Redesigning a nanobody surface against ENK20_04230, one edit at a time

The target is UPF0250 protein ENK20_04230, from Gammaproteobacteria, and the sequence used here may be one domain of it. The binder is a nanobody, a single antibody domain that reaches its target mainly through three loops, CDR1, CDR2 and CDR3. Both chains are numbered straight through from their first residue, so the nanobody numbers do not follow an antibody numbering scheme.

Target sequence: MAGDRLELPGIEFPCDFAVKAIGPAGGGLEGEVVAVVRRHAPDLGEGAVRTRPSAGGRYLAVTVRLRARSREQLERIYRELHALESVLMVL

Starting nanobody: QVQLVESGGGLVQAGDSLRVSCAGSGFTFSSYIMGWFRQAPGKEREFVASIFPDGDAFYADSVRGRFTISRDNAESMMYLQMNSLKPEDTAVYYCAASTRRKIIGYYSGYYDYWGQGTQVTVSS

The two are predicted to dock like this:
């Protein structure tokens, strides 16, 4: 399905940005998410990755902080994260 | 035929709370990812929050900590509790439903059904 473009009004590049991917807990989600983001932003810093269970505990939210260089870079990251079989939602 | 109907919008003062509701019909409400979007005059529609069938919720950073999305699957209702309202929250708030198992939350194209919207106005 074709989605809308990334709708983040007011953003100026480069900027510090946090991408979040959500999927089932217990399935290796963090590693898959980090691999996607690092492919597009290879300069991830120490402590760039944070993982938190959802309030109900059924999902894991993996947050990756990056220095975003362009809207196109973020859109590629979002598309590739969404394509991961284990990912249910990208923010 | 799928229908989503919002209600509960109104005029409030900065700092007030307001609860908007969405009634769903014509589909198996409990199976859908539901969401709220908003659109201020002259601006693009923006994601506010989404809620999975099991009740787990996700929020745009601009509303995290102030807004709470919830659902009552037995009554086919979704709610958005908006606390500590600010003038910048002024917008038409839209209920949306997705038939997908997975979404990109900021991308409104992932939501297949939409309500007509309810106006929320926050005066300073």
């Amino acid at each position: 399905m074709a989605g809308d473009r990334l709708e983040l009004p007011g953003i100026e590049f480069p900027c510090d940005f946090a991408v979040k991917a959500i999927g089932p807990a217990g399935g290796g989600l963090e590693g898959e998410v980090v691999a996607v983001v690092r492919r597009h932003a290879p300069d991830l810093g120490e402590g760039a990755v944070r993982t938190r269970p959802s309030a109900g505990g059924r999902y894991l939210a993996v947050t990756v902080r990056l220095r975003a260089r362009s809207r196109e870079q973020l859109e590629r990251i979002y598309r590739e994260l969404h394509a991961l079989e284990s990912v249910l939602m990208v923010l | 035929q799928v229908q989503l109907v919002e209600s509960g919008g109104g005029l409030v003062q900065a700092g007030d709370s307001l609860r908007v509701s969405c009634a769903g019909s014509g589909f198996t409400f409990s199976s859908y990812i539901m969401g709220w979007f908003r659109q201020a005059p002259g601006k693009e529609r923006e994601f506010v929050a989404s809620i999975f069938p099991d009740g787990d919720a996700f929020y745009a950073d601009s509303v995290r900590g102030r807004f709470t999305i919830s659902r009552d699957n037995a009554e086919s209702m979704m709610y958005l509790q908006m606390n500590s309202l600010k003038p910048e929250d002024t917008a038409v708030y839209y209920c949306a439903a997705s038939t997908r198992r997975k979404i990109i939350g900021y991308y409104s194209g992932y939501y297949d059904y939409w309500g007509q919207g309810t106006q929320v106005t926050v005066s300073s």

Every structure and every outcome described here is computed, and none has been measured. Whether any of these designs binds in reality is unknown.

In the starting model, the binder's CDR3 runs along the target's final strand, L88 to L91. Binder I103 and G105 pair with that strand backbone to backbone, and the I103 side chain lies against M89. On one side of this pairing, binder K102 and Y110 meet target H82. Further along, binder Y106 and Y107 cover target L6 and Y78. CDR2 sits over a neighbouring patch: binder F52 and F58 rest on greasy target residues, including M89, while binder D54 and D56 form salt bridges with target R58. Each step below changes one or more binder residues and compares the result with the baseline, the best design so far.

The first step makes one edit, F to L at position 52 in CDR2. It is predicted to be harmless, no better and no worse than the baseline, which stays as it is. F52 lies against target Y59, L88 and M89; L52 keeps only Y59, while binder F58 picks up L91. Leucine is smaller but still greasy, which probably suits this patch well enough.

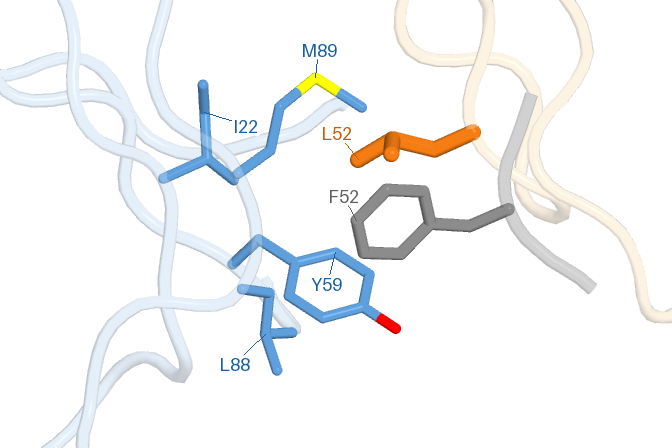
F to L at position 52, with the old side chain gray, the new one orange and target residues I22, Y59, L88 and M89 blue. These views use one predicted model apiece and draw its polar contacts as dashes; the discussion ignores those that don't recur across predictions.

Next comes I to V at position 103, in the middle of CDR3. The modelled interface neither gains nor loses, and the baseline is kept. V103 repeats what I103 does: it pairs with the backbone of target L88 and V90 and touches M89. The two side chains differ little in size and are both greasy, so a similar result is unsurprising.

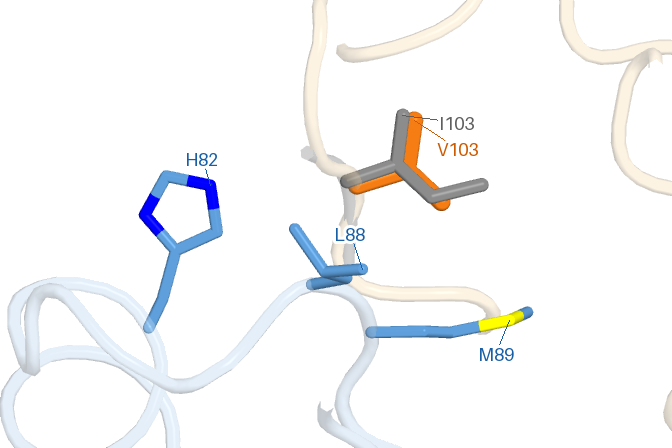
I to V at position 103, shown with target residues H82, L88 and M89.

Two edits arrive together in the following step: D to N at position 54 in CDR2 and R to N at position 100 in CDR3. The pair is predicted to be harmless, and the baseline does not change. D54 has a salt bridge and a backbone hydrogen bond to target R58, plus a hydrogen bond to Y59; N54 only grazes Y59. Position 100 has no lasting target contact before or after. The contacts alone would suggest a loss, and they do not explain why none is predicted.

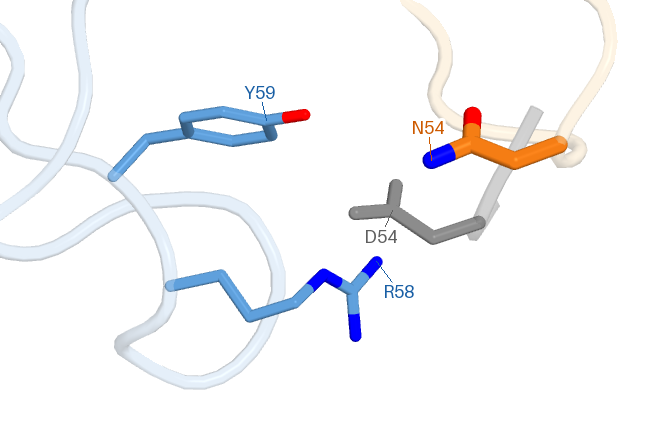
D to N at position 54, shown with target residues R58 and Y59.

At position 110, near the end of CDR3, Y is changed to Q. This too leaves the modelled interface about level with the baseline, which is retained. Y110 lies against target H82 and hydrogen-bonds to it, whereas Q110 makes only slight contact there. The Y110 contact seems to be one the starting design can spare.

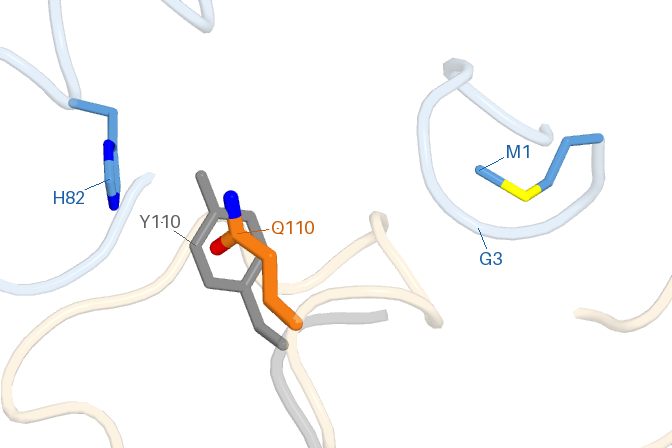
Y to Q at position 110, shown with target residues M1, G3 and H82.

Now I becomes S at position 33 in CDR1, and Y becomes R at position 106 in CDR3. With both edits the modelled interface improves, and both are carried into a new baseline. Position 33 has no steady target contact in either version. R106 still covers target L6, L8, Y78 and L91, as Y106 did, and adds a hydrogen bond to Y78 and a backbone pairing with E7. Arginine is long enough to cover greasy residues while offering a polar, charged end, which may suit this mixed site. The edits were not tested apart, so the credit is shared.

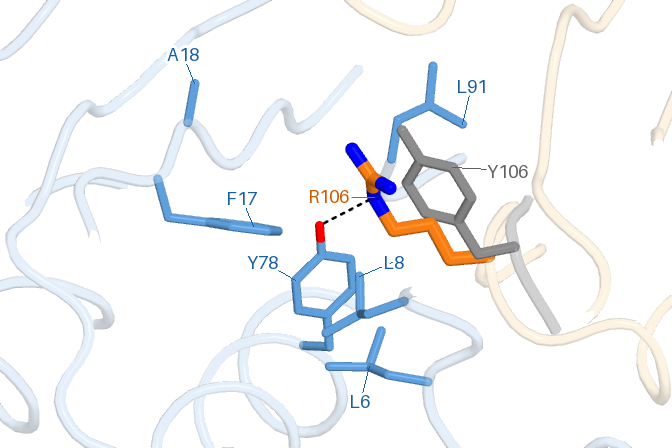
Y to R at position 106, shown with target residues L6, L8, F17, A18, Y78 and L91.

The next step edits CDR3 twice, I to L at position 103 and S to Q at position 108. Together they are predicted to be harmful, so the baseline stands. L103 keeps the contacts of I103. S108 pairs with the backbone of target G3 and hydrogen-bonds to E7; Q108 keeps a bond to E7 but loses the pairing with G3. Binder E44 also loses its bonds to target L8 and R71. The lost pairing may matter, though the two edits cannot be separated.

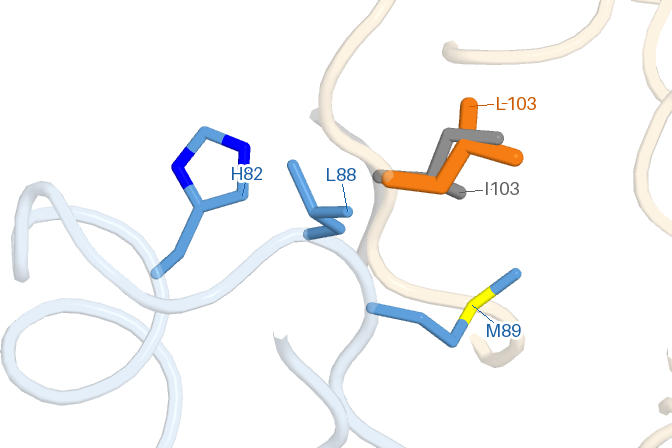
I to L at position 103, shown with target residues H82, L88 and M89.

Position 102 in CDR3 is then changed from K to Y. The modelled interface deteriorates badly, and the edit is dropped. The K102 side chain hydrogen-bonds to the backbone of target H82, L84 and V87, and also lies against H82 and L88. With Y102 the model can no longer place the binder reliably, so there are no new contacts to read. Tyrosine lacks lysine's positive charge and flexible reach, a likely reason for the loss.

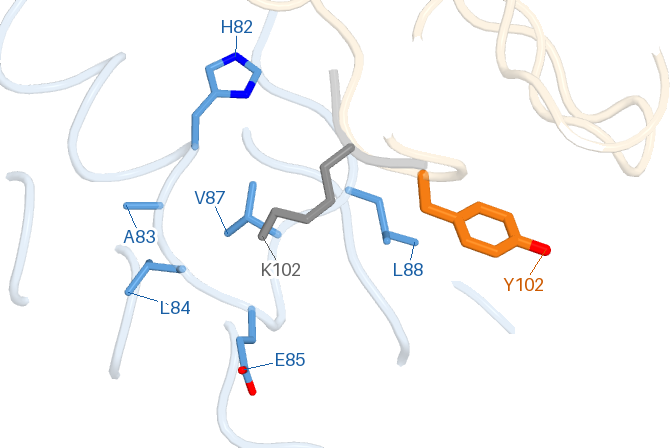
K to Y at position 102, shown with target residues H82, A83, L84, E85, V87 and L88.

Another pair follows: F to V at position 52 and R to L at position 106. This combination is predicted to be very harmful, and the baseline is unchanged. V52 only skims target Y59, L88 and M89, where F52 was well seated. L106 still touches L6, Y78 and L91 but gives up the hydrogen bonds to E7 and Y78. Grease alone may not replace arginine's polar contacts, but the smaller residue at 52 could be just as much to blame.

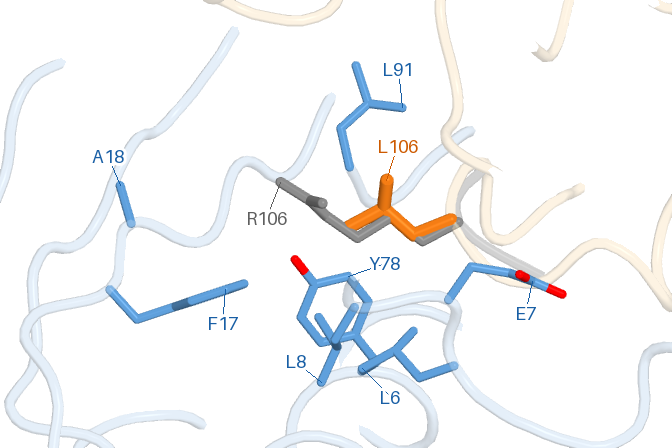
R to L at position 106, shown with target residues L6, E7, L8, F17, A18, Y78 and L91.

Position 102 is edited again, this time from K to M. The modelled interface deteriorates, though less severely than with tyrosine, and K102 stays. M102 pairs with the backbone of target L88 and touches M89, but the side-chain hydrogen bonds to H82, L84 and V87 are gone. Methionine is long like lysine but uncharged, so length by itself appears not to be enough.

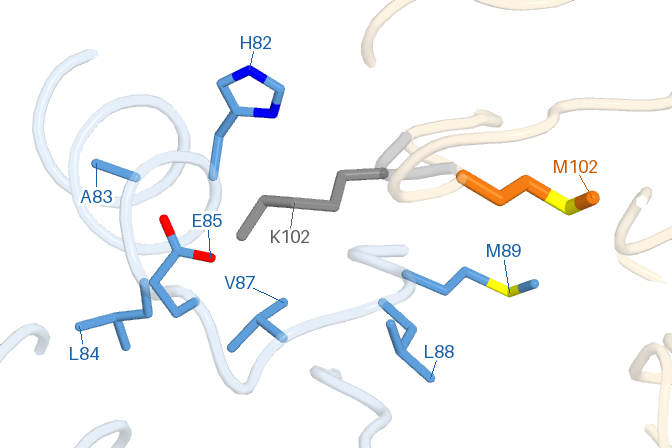
K to M at position 102, shown with target residues H82, A83, L84, E85, V87, L88 and M89.

I to V at position 103 returns, now joined by R to G at position 106. The pair is predicted to be harmful and is not kept. V103 holds its pairing with target L88 but loses the one with V90. G106 merely brushes Y78, V90 and L91, and the whole binder shifts, with D56 finding new bonds around A55 and G57. Glycine has no side chain to fill the space arginine occupied, which probably contributes.

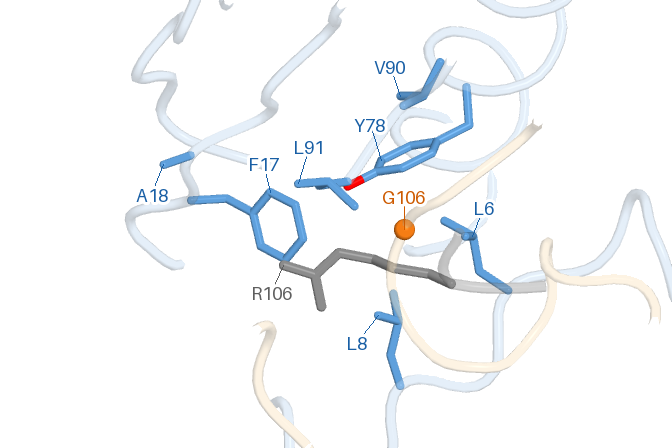
R to G at position 106, shown with target residues L6, L8, F17, A18, Y78, V90 and L91.

A single edit comes next, R to E at position 106. The modelled interface deteriorates, and the baseline still holds R106. E106 has only light contact with target A18, Y78 and L91, the bonds to E7 and Y78 vanish, and the binder again shifts. Because this edit stands alone, the loss belongs to it. Swapping a positive charge for a negative one near target E7 is a plausible cause.

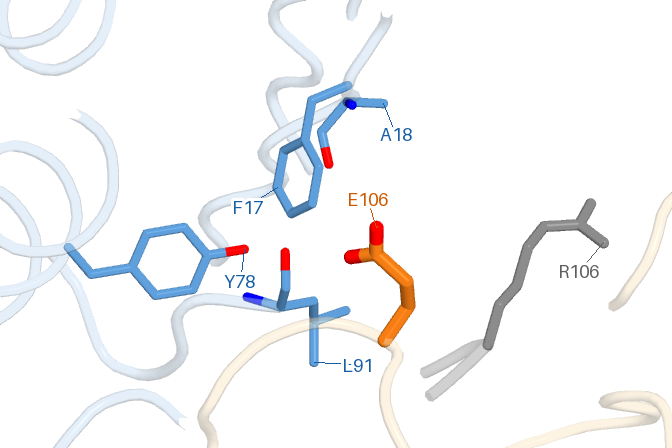
R to E at position 106, with the old binder laid onto the new pose and target residues F17, A18, Y78 and L91.

Three edits are combined in the next step: F to H at position 52, I to W at position 104 and R to Y at position 106. The set is predicted to be very harmful, and none of it is kept. In the baseline, F52 rests on target I22, Y59, L88 and M89, I104 on Y78, R79 and H82, and R106 around L6 and Y78. The changed binder has no dependable placement, so the contacts cannot say which edit does the damage.

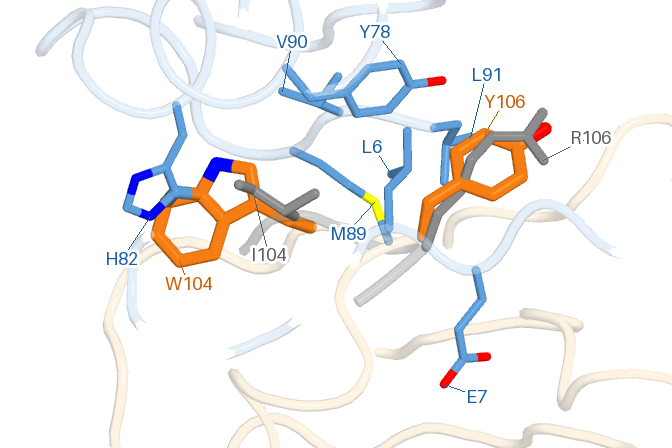
R to Y at position 106 and I to W at position 104, shown with target residues L6, E7, Y78, H82, M89, V90 and L91.

Another trio changes S to A at position 33, R to G at position 106 and Y to E at position 110. Here the modelled interface deteriorates sharply, and the baseline remains. Position 33 makes no steady contact either way. G106 loses arginine's firm contacts, and E110 leaves target H82 for M89 and V90, while the binder shifts. A charged glutamate against two greasy residues is a poor match, which may add to the missing side chain at 106.

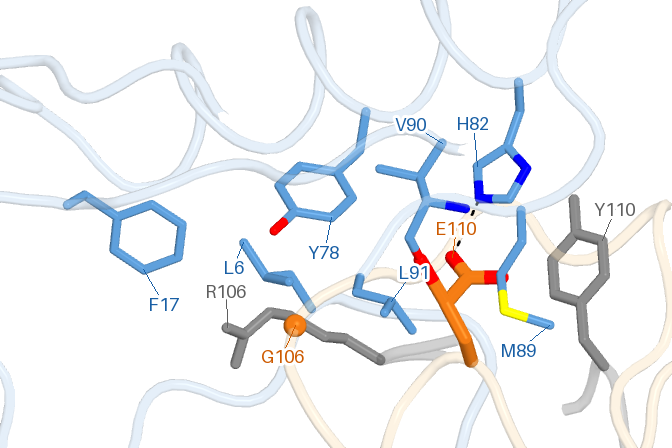
R to G at position 106 and Y to E at position 110, shown with target residues L6, F17, Y78, H82, M89, V90 and L91.

At position 107 in CDR3, Y is replaced by G. This edit alone is predicted to be harmful, so Y107 is retained. Y107 covers target D4, R5, L6 and R79; G107 has no steady contact with the target. Nearby, binder F52 loses L88 and I104 loses R79. The simplest reading is that the broad aromatic ring is missed.

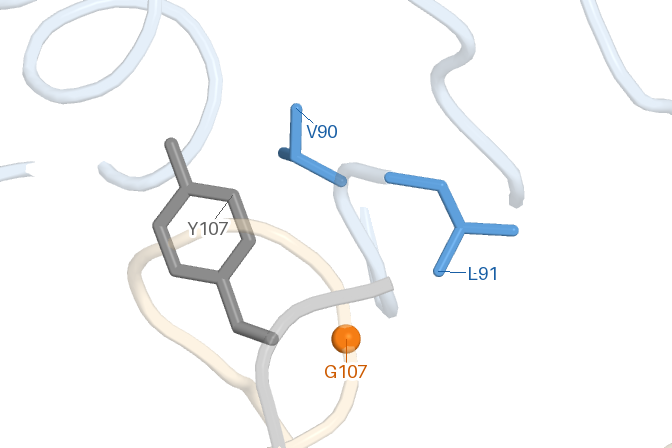
Y to G at position 107, with the old binder laid onto the new pose and target residues V90 and L91.

CDR2 then takes two edits, P to W at position 53 and F to D at position 58. The modelled interface improves, and both join the baseline. P53 has no steady contact, while W53 lies against target Y59 and L88 and hydrogen-bonds to Y59. F58 gives up I22 and Y59, and D58 sits against L91. The binder shifts, and F47 gains contact with E7. Tryptophan's large aromatic surface is a reasonable source of gain; the contacts do not show why an acid would suit position 58, and the edits were not separated.

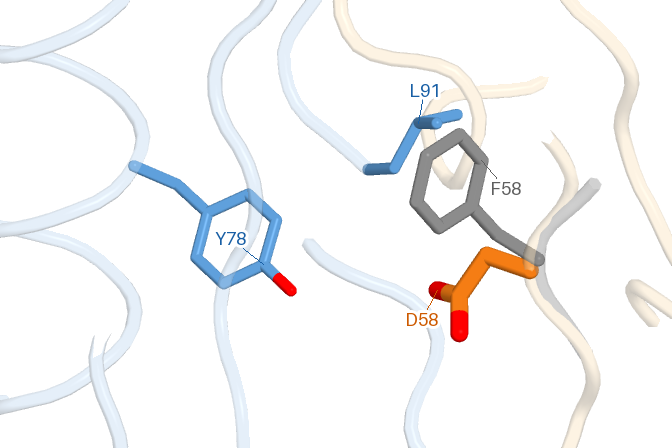
F to D at position 58, with the old binder laid onto the new pose and target residues Y78 and L91.

The next two edits are neighbours in CDR3, R to Y at position 106 and Y to H at position 107. They are predicted to be very harmful together, and the baseline is kept. R106 had covered target L6, L8, F17 and Y78 and bonded to the backbone of E7; Y106 touches little. H107 keeps R5 but loses D4, L6 and the hydrogen bond to R79. Histidine's smaller ring may cover less, though the blame is shared.

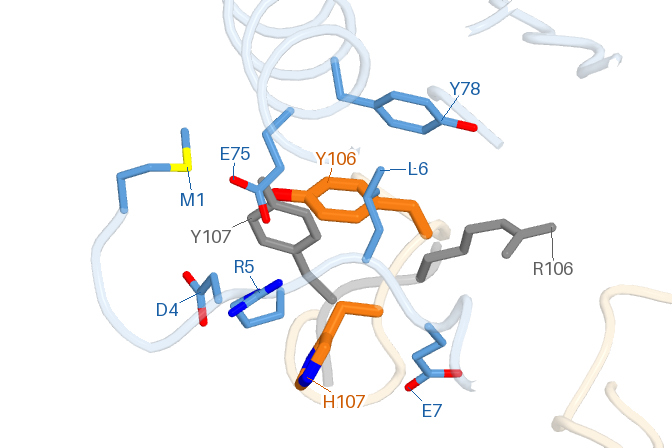
R to Y at position 106 and Y to H at position 107, shown with target residues M1, D4, R5, L6, E7, E75 and Y78.

Position 103 is edited once more, from I to W. The modelled interface improves, and W103 enters the baseline. The backbone pairing with target L88 and V90 survives, and the side chain now reaches L91 as well as M89. Binder E46 and F47 also gain contact with P9. As the only edit, W103 earns this gain, probably because its larger aromatic surface covers more of the greasy strand.

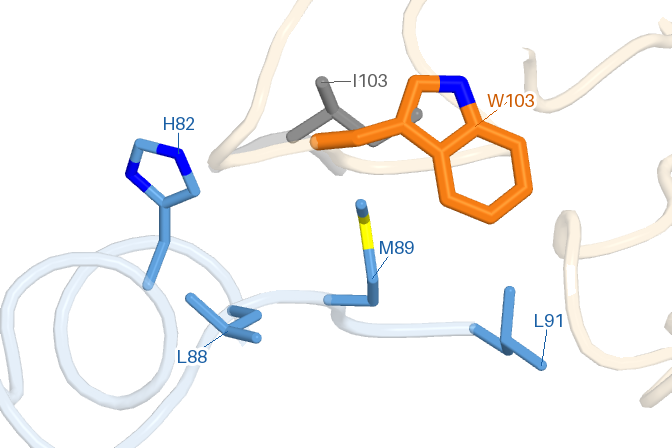
I to W at position 103, shown with target residues H82, L88, M89 and L91.

Three edits follow: F to L at position 52, D to N at position 54 and I to L at position 104. As a set they are predicted to be helpful, and all three are carried forward. L52 keeps target I22 and M89 but loses Y59. N54 keeps a hydrogen bond to S54 while giving up the salt bridge with R58. L104 stays on H82 and trades Y78 for V90. Elsewhere, binder D56 gains a salt bridge with R52. Leucine's greasy side chain fits the contacts at 52 and 104, but the gain cannot be assigned to any one edit.

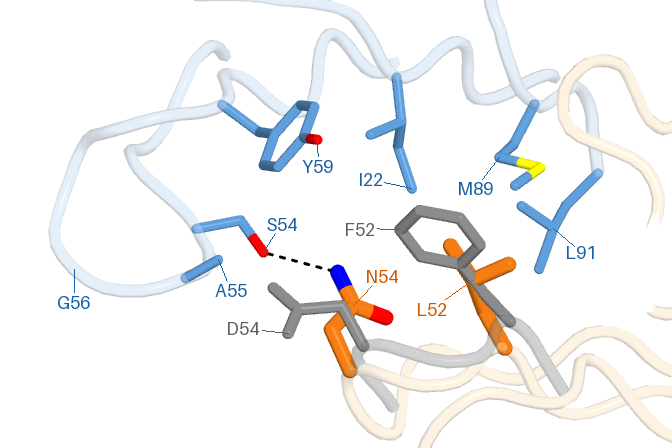
D to N at position 54 and F to L at position 52, shown with target residues I22, S54, A55, G56, Y59, M89 and L91.

A further trio changes S to F at position 33, Y to K at position 107 and Y to N at position 110. The modelled interface deteriorates severely, and all three edits are discarded. S33 only grazes target M89, Y107 spans D4, R5, L6, Y78 and R79, and Y110 bonds to H82. The variant has no trustworthy placement. A positive lysine close to R5 and R79 may be unwelcome, but the edits cannot be told apart.

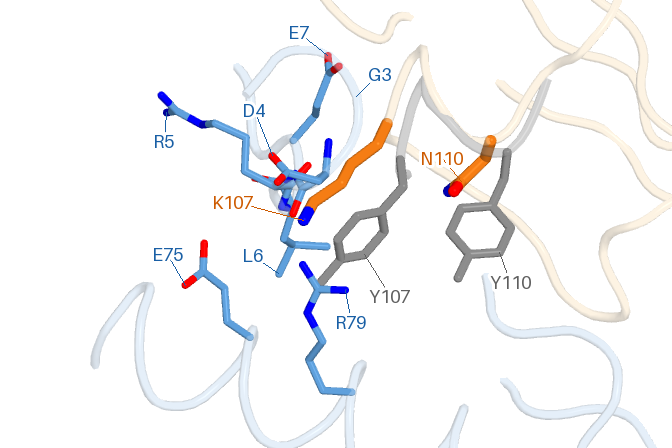
Y to K at position 107 and Y to N at position 110, with the variant laid onto the earlier design's pose and target residues G3, D4, R5, L6, E7, E75 and R79.

The best design is therefore the baseline from the step that brought in L52, N54 and L104. It also carries S33, W53, D58, W103 and R106, and it is predicted to be far better than the starting nanobody, with a confidently modelled interface.

Final nanobody: QVQLVESGGGLVQAGDSLRVSCAGSGFTFSSYSMGWFRQAPGKEREFVASILWNGDADYADSVRGRFTISRDNAESMMYLQMNSLKPEDTAVYYCAASTRRKWLGRYSGYYDYWGQGTQVTVSS

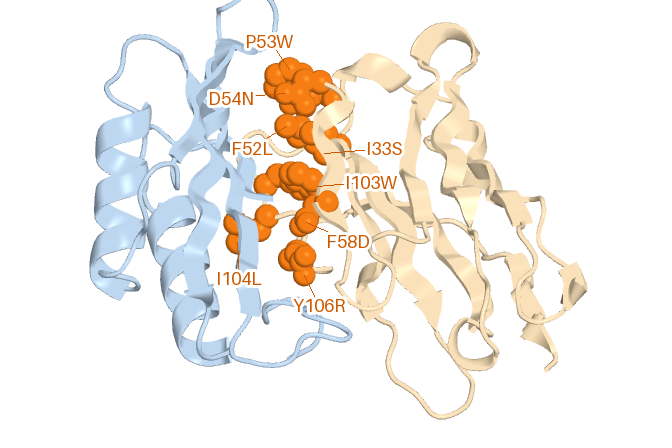
The whole final complex, with the target pale blue, the binder pale orange and the side chains that differ from the start as orange spheres.

What does this target want from a binder? The predictions favor a CDR3 that pairs with the backbone of the target's last strand and sets a large, greasy side chain on it. At position 103, tryptophan is favored over isoleucine, and valine alone merely matches isoleucine. Position 102 wants lysine: its side chain bonds to the backbone of target H82, L84 and V87, and both replacements tried are predicted to be harmful.

Position 106 favors arginine, which covers target L6, L8 and F17 and also bonds to E7. Glutamate alone is harmful there, and glycine, leucine and tyrosine appear only in losing combinations once arginine is in place. Position 107 wants a broad aromatic such as tyrosine; glycine alone is harmful, and histidine and lysine fail in company. Position 110 is more forgiving, since glutamine is harmless in the starting design, though glutamate and asparagine both appear in poor combinations.

In CDR2, position 52 accepts phenylalanine or leucine, while valine and histidine occur only in failed sets. Tryptophan at 53 and aspartate at 58 are favored as a pair, with their separate worth unknown. Position 54 tolerates asparagine, so its salt bridge with target R58 seems dispensable, while D56 in the final model still offers a negative charge to target K20 and R52. Above all, the predictions advise against removing the lysine at 102, reversing the charge at 106 or stripping the ring from 107.